# Side-chain changes in a minibinder designed against IMP3

The target was the U3 small nucleolar ribonucleoprotein protein IMP3.

Target sequence: MVRKLKFHEQKLLKQVDFLNWEVTDHNLHELRVLRRYRLQRREEYTRYNQLSRAVRELARRLRDLPERDPFRVRASAALLDKLYAMGLVPTRGSLELCDSVSASSFCRRRLPTLLLKLRMAQHLQAAVAFVEQGHVRVGPDVVTDPAFLVTRSMEDFVTWVDSSKIKRHVLEYNEERDDFDLDA

Starting binder sequence: MSESMREFAELIVEFIEGRLAGPPSALLGEAKRERFARRRAETGSDEENEAEEDDEAASMQRTLDVIRALLQ

Predicted complex (target, then binder):
């Protein structure tokens, strides 16, 4: 389903047009991210961006401390472990990996984007619709919020709701149907 | 905000409050220590080093304020 821009989003675009676009590189990037990942609210991008900035700032401050500092050792390990668990970094290898964390890193962990990665949907608009219609389950819970962020551990537990027509269509398409599903 | 984002934001706040909101660390990494020593030798003053530390503390405080607002 195509989401209409909310009033504050439309007002912001008009203000950008009015203010002359030489200072709009940030605004253009924000708009590209909103369109690419189908974010419902601009505030979601703002929150992701603020968190990513905080991560990079913390990493910079930790790198300024001595390598043997007990706080640096503990904090860097905890920070990298949490980033890895959320799926925002590929490994726990070094603080330099924190420099790659961005709003787009968070956007790639959104449930509809993950459905594309898992080949449960063919395009992002369909993935958003599947989530909003209640066809997708994460572990035991049906998730209807497209802004739900999937951690690395939860990725294996994203499934269709059993009674969903989408689950049956996808099973037949992917040739994963078996006799146990037919008995249900 | 998702539960995972809230937990992450709380971790960020914990790190800032646990070390970076208090007095500057008495120990600095070698690169920063060399920069501060060179600056002191060249100028005869701690003024630039103190200004850098003040700027970094202000930046961390602004970051703390932003993340606390997200947690409201």

All structures and binding effects described here are computed predictions, and none was measured in an experiment.

(1) With F8L in place, predicted binding to the target was much stronger than for the starting design. Phe8, on the binder's first helix, had sat among Val55, Leu79, Lys82, Leu83, Met86 and Phe106, a largely hydrophobic patch of the target. Leu8 kept all of these contacts except Leu79. Nearby, binder Ser2, Ser4 and Met5 gained contacts with target Leu149, Met86 and Phe106, respectively, while binder Ile12 lost target Leu58. The smaller, more flexible leucine may have fitted the patch more easily and let the start of the helix settle against the target. F8L was carried forward.

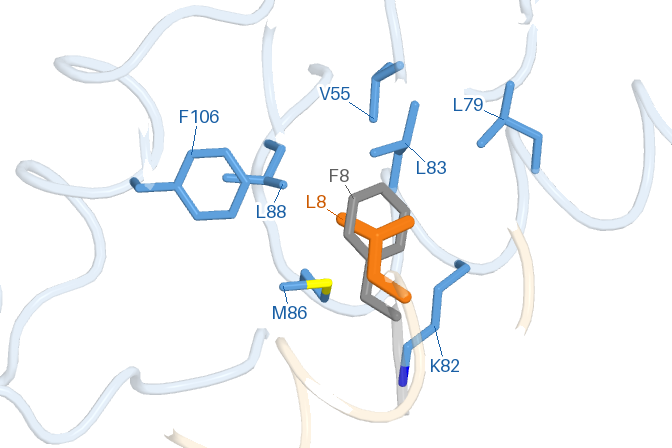
The F8L change, with the old side chain in gray, the new one in orange and target residues including Val55, Leu79, Lys82, Leu83, Met86 and Phe106 in blue. The close-ups each come from a single predicted structure, whose polar contacts are dashed; only those that persist from model to model count as bonds in the text.

(2) Under the M5K variant, the modelled interaction was strongly disfavoured relative to the best design so far. Met5, about a turn before Leu8 on the binder's first helix, had rested against target Arg47, Tyr48, Leu51, Phe106 and Leu149. The lysine design could not be placed reliably on the target, so its contacts were unknown. A positive charge was probably costly among these mostly nonpolar neighbours, particularly beside Arg47. Met5 was retained.

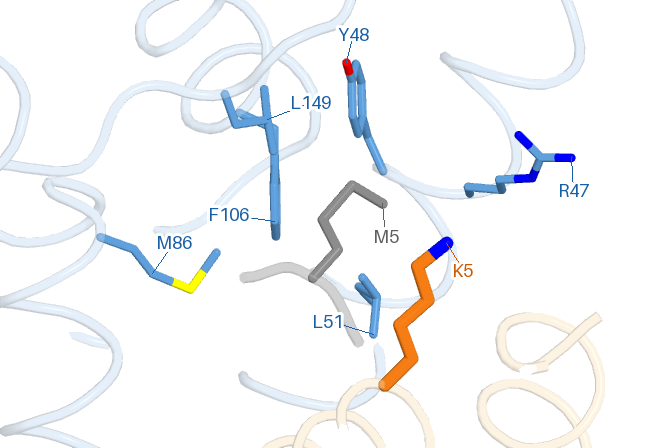
M5K superimposed on the earlier design's pose, with target Arg47, Tyr48, Leu51, Phe106 and Leu149.

(3) For L8S, predicted binding was much lower. Binder Leu8 had occupied the patch formed by target Val55, Lys82, Leu83, Met86 and Phe106, and with serine no dependable complex emerged. Serine is short and polar, so it would probably leave a cavity and put a hydroxyl in nonpolar surroundings. Together with the first design, this suggested that the site suited a medium-sized hydrophobic residue and did not simply reward smaller ones. Leu8 stayed.

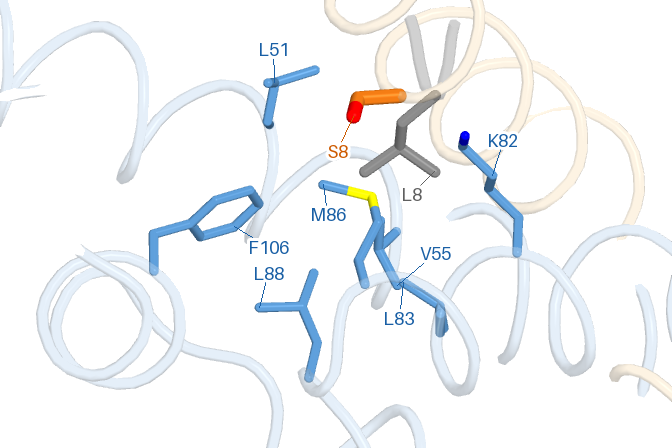
L8S overlaid on the earlier design's pose, among target Val55, Lys82, Leu83, Met86 and Phe106.

(4) With M60Q in place, computed binding was much weaker than for the best design so far. Met60, on the binder's third helix, had lain against target Arg61, and Gln60 did the same. Further along that helix, Thr63 lost contact with target Glu57 and Leu70 with target Gln50, while binder Ile12 gained target Val55 and Leu58. Methionine may cover the hydrocarbon portion of an arginine better than a polar amide does, but these modest shifts did not explain the size of the loss. The change was dropped.

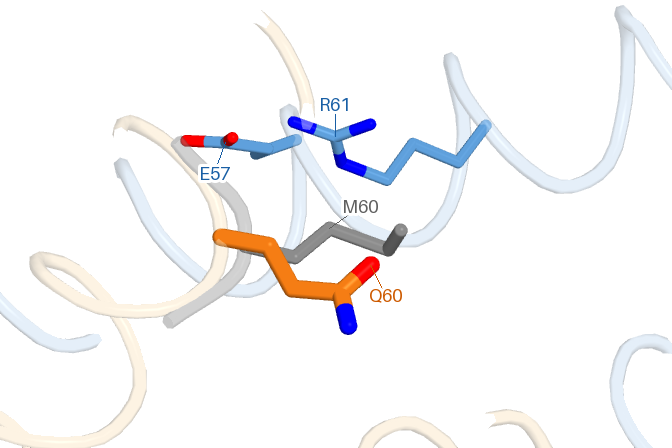
M60Q beside target Glu57 and Arg61.

(5) Under the L27R variant, interaction with the target was predicted to be favoured. Leu27, in the loop after the binder's first helix, had touched Asp69 in a target loop. Arg27 formed a salt bridge with that aspartate, and giving the acid a charged partner was a plausible source of the gain. The design improved even though binder Lys32 came near the like charge of target Arg61, and binder Ser2 and Thr63 lost target Leu149 and Glu57, respectively. L27R was carried forward alongside F8L.

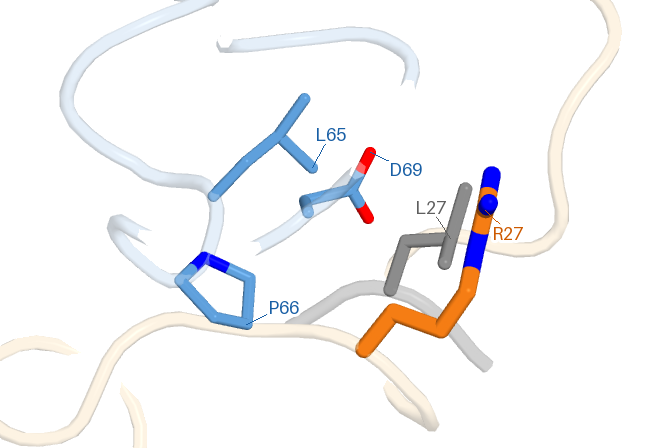
L27R with target Leu65, Pro66 and Asp69.

(6) For L70R, modelled binding was much lower than for the best design so far. Leu70, near the end of the binder's third helix, had made contact with target Arg47, Gln50 and Leu51. The arginine design yielded no trustworthy bound arrangement. It probably gave up nonpolar packing against Leu51 while bringing a positive charge toward Arg47. The substitution that had helped beside an aspartate thus fared poorly beside an arginine, and Leu70 was kept.

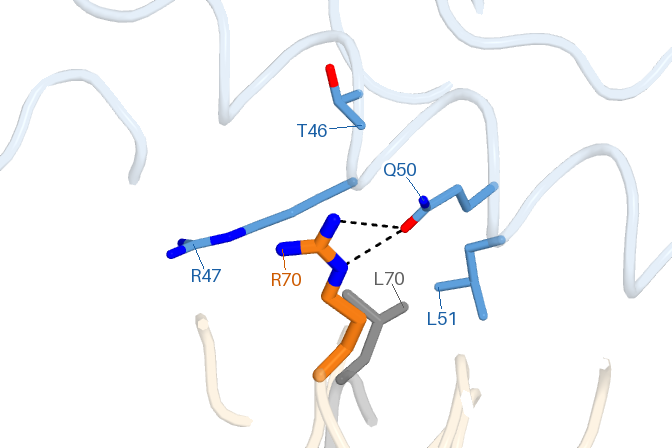
L70R with target Thr46, Arg47, Gln50 and Leu51.

(7) With I67A in place, binding was predicted to be weaker. Ile67, on the binder's third helix, had reached target Leu51 and Ala54, whereas Ala67 made no lasting contact with the target. A methyl group was presumably too short to span the gap between the helices. The binder's first helix also changed partners: Ile16 lost target Leu58, Arg19 traded its packing and hydrogen bond with target Arg61 for a salt bridge with target Asp69, and Ser2 and Met5 picked up target Leu149 and Arg47. The change was not kept.

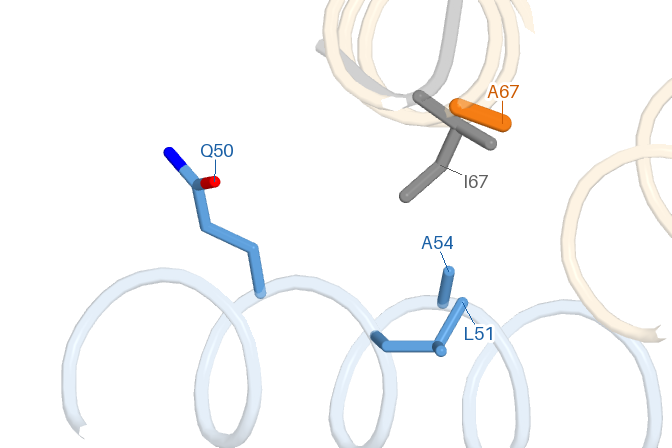
I67A opposite target Gln50, Leu51 and Ala54.

(8) Under the M5R variant, the computed interaction was strongly disfavoured. In the best design so far, binder Met5 lay against target Tyr48, Leu51, Phe106 and Leu149. With arginine, as with lysine earlier, the binder's placement was too uncertain to assign contacts. Both residues have long chains, as methionine does, so their shared positive charge was the likelier problem. Met5 again remained.

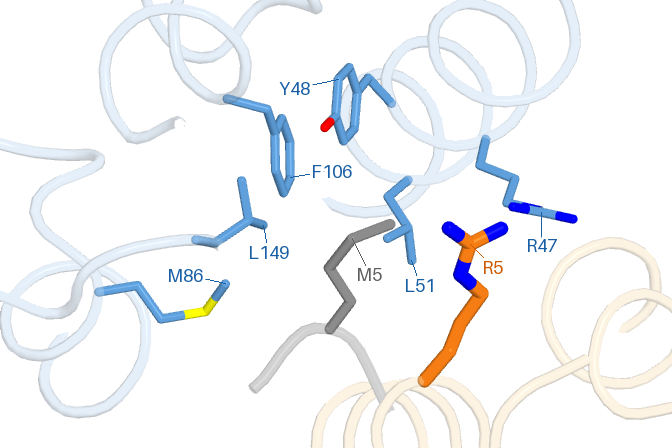
M5R mapped onto the earlier design's pose, with target Arg47, Tyr48, Leu51, Phe106 and Leu149.

(9) For R19W/G22M, predicted binding was higher. Arg19, late in the binder's first helix, had contacted target Arg61, Leu65 and Phe71 and hydrogen-bonded to the Arg61 backbone. Trp19 kept the same neighbours without that bond. In the adjoining binder loop, Gly22 had made no consistent contact, whereas Met22 reached target Leu65 and Phe71. Fuller nonpolar coverage of this patch may have produced the gain, although neither change was tested alone. Elsewhere, binder Arg27 exchanged its salt bridge to target Asp69 for contact with Leu65, and binder Thr63 gained a hydrogen bond to target Glu57. Binder Lys32 no longer lay near target Arg61, and binder Ile16 lost target Leu58. Both changes were carried forward.

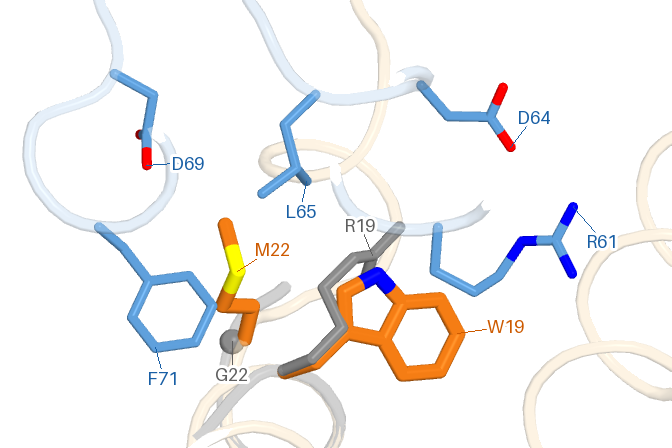
R19W/G22M with target Arg61, Asp64, Leu65, Asp69 and Phe71.

(10) With E14D/R27I in place, modelled binding was weaker than for the best design so far. Glu14, on the binder's first helix, had formed a salt bridge with target Arg74. Asp14, with the same charge but one methylene less reach, held no stable contact. In the binder loop, Ile27 touched target Leu65 just as Arg27 had. Binder Phe15 gained contact with Arg74, but binder Lys32 lost its packing and salt bridge with target Asp64. The missing ion pairs offered a plausible explanation, though the effect could not be divided between the changes. Neither was kept.

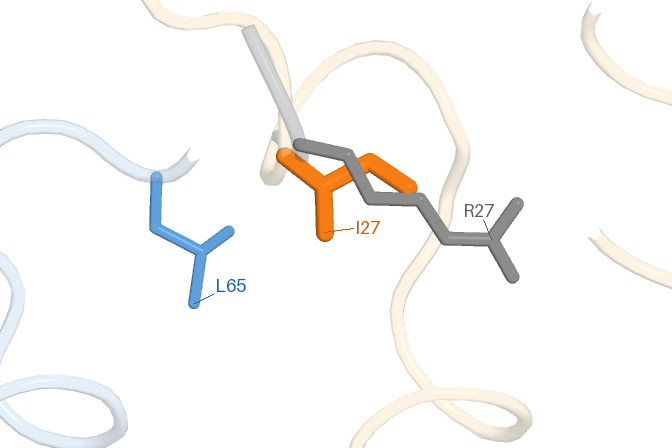
R27I next to target Leu65.

(11) Under the G29K variant, interaction with the target was predicted to be disfavoured. Gly29, in the binder loop, had formed a main-chain hydrogen bond with the backbone of target Asp64. Lys29 preserved this bond and also leaned against Asp64, and binder Ile12 gained target Val55. However, Lys32 on the binder's second helix lost its packing and salt bridge with Asp64. The added side chain may have displaced Lys32 or strained a loop conformation that suited glycine. Gly29 was retained.

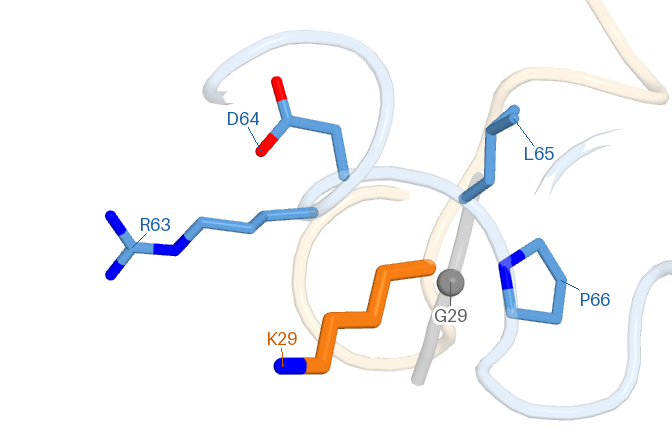
G29K with target Arg63, Asp64, Leu65 and Pro66.

(12) For W19Q/L28M, computed binding was lower. Binder Trp19 had spanned target Arg61, Leu65 and Phe71, and the smaller, polar Gln19 no longer reached Leu65. Binder loop residue 28 only grazed target Asp64 and Pro66, whether it was leucine or methionine. Binder Met22 also lost target Phe71, and binder Lys32 again parted from Asp64. Thinner coverage of Leu65 and Phe71 was a likely contributor, but an effect of L28M could not be excluded. Both changes were discarded.

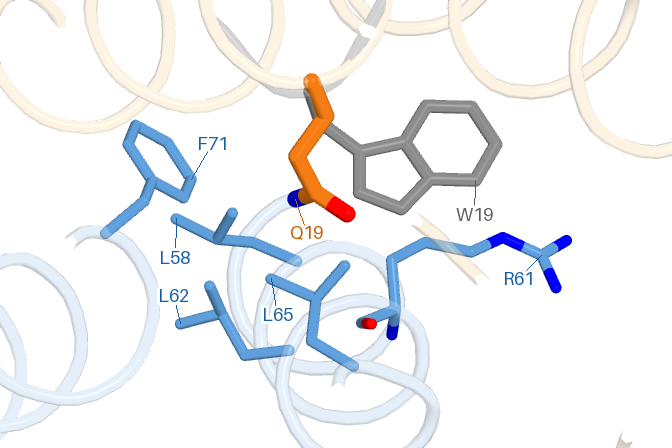
W19Q with target Leu58, Arg61, Leu62, Leu65 and Phe71.

(13) With S4V in place, predicted binding was about the same as for the best design so far. Ser4, near the start of the binder's first helix, had touched target Met86. Val4 kept that contact and added target Leu149, while binder Leu8 lost target Lys82. The gain and loss may have offset each other, or this position may have contributed little with either residue. Ser4 stayed.

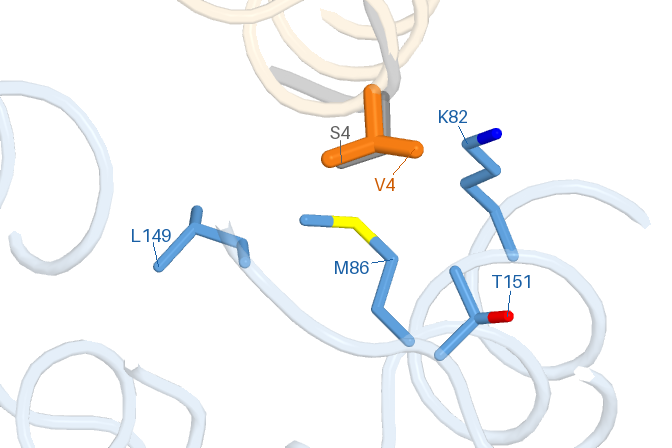
S4V with target Lys82, Met86, Leu149 and Thr151.

(14) Under the E7Y/S59N variant, the modelled interaction was essentially unaffected. On the binder's first helix, Glu7 had formed a salt bridge with target Lys82, and Tyr7 lay against that lysine instead. On the third helix, Ser59 had hydrogen-bonded to target Glu57, which Asn59 only brushed, and binder Thr63 also lost its hydrogen bond to Glu57. Tyrosine packing may have compensated, or these polar bonds may have been worth little in competition with water. The paired changes left this unresolved, and neither was adopted.

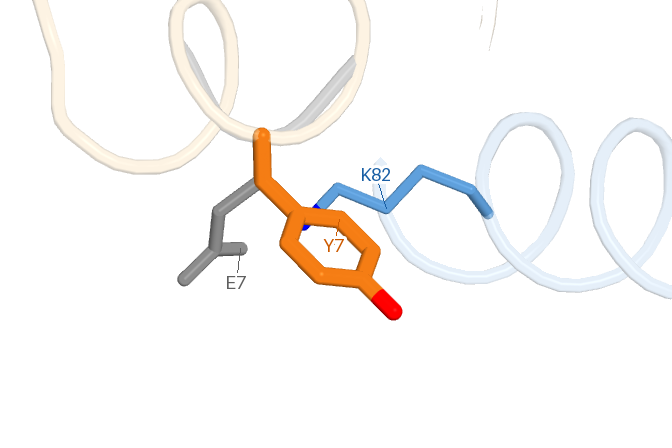
E7Y beside target Lys82.

(15) For M5Q, predicted binding held roughly steady. Binder Gln5 kept methionine's contacts with target Tyr48, Leu51 and Leu149 but lost Phe106, while binder Met1 and Ile12 gained target Arg47 and Val55, respectively. Glutamine is polar but uncharged and similar to methionine in length. Its tolerance supported the inference that lysine and arginine had suffered here mainly from their charge, and that some polarity was acceptable. Met5 was retained.

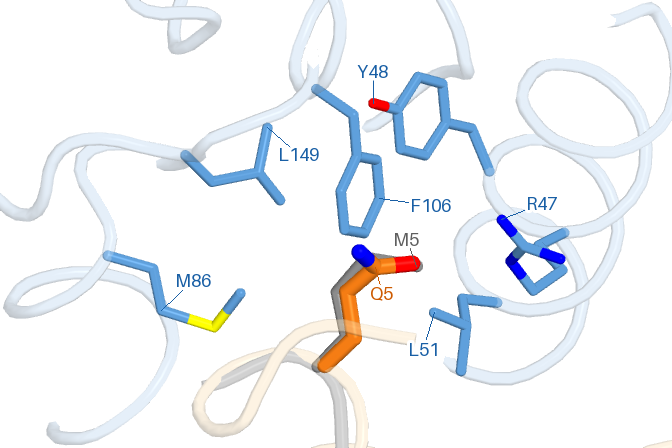
M5Q with target Arg47, Tyr48, Leu51, Phe106 and Leu149.

The best design overall was design 9, which carried F8L/R19W/G22M/L27R. It was predicted to bind much more strongly than the starting design, and its interface was modelled with confidence.

Final binder sequence: MSESMRELAELIVEFIEGWLAMPPSARLGEAKRERFARRRAETGSDEENEAEEDDEAASMQRTLDVIRALLQ

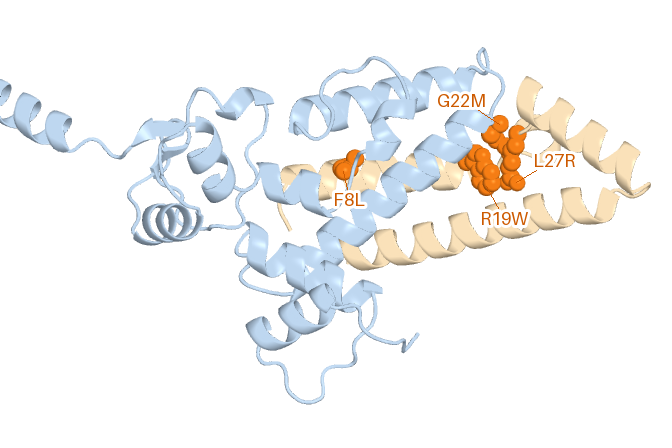
The whole final complex, with the target in pale blue, the binder in pale orange and the side chains changed by F8L/R19W/G22M/L27R as orange spheres.

The predictions favoured a binder whose first and third helices presented largely nonpolar faces to IMP3. On the first helix, leucine was the best residue tried at position 8, facing target Val55, Leu83, Met86 and Phe106, and position 5 suited an uncharged chain such as methionine or glutamine. Binder Leu11, Ile12 and Phe15 extended this face but were not varied. Binder Trp19 and Met22 were favoured as a pair over target Leu65 and Phe71. On the third helix, the preference was for sizeable hydrophobic residues: Met60 against target Arg61, Ile67 against target Leu51 and Ala54, and Leu70 against target Arg47, Gln50 and Leu51.

Around this core, the predictions favoured glycine at binder position 29 and arginine over leucine at 27, although the Arg27 salt bridge did not persist. They also favoured designs that kept binder Glu14 paired with target Arg74 and binder Lys32 with target Asp64. Binder positions 4, 7 and 59 tolerated the alternatives tried. The changes to avoid were a positive charge at binder position 5 or 70, near target Arg47, a very small side chain at 8 or 67, and glutamine in place of Met60.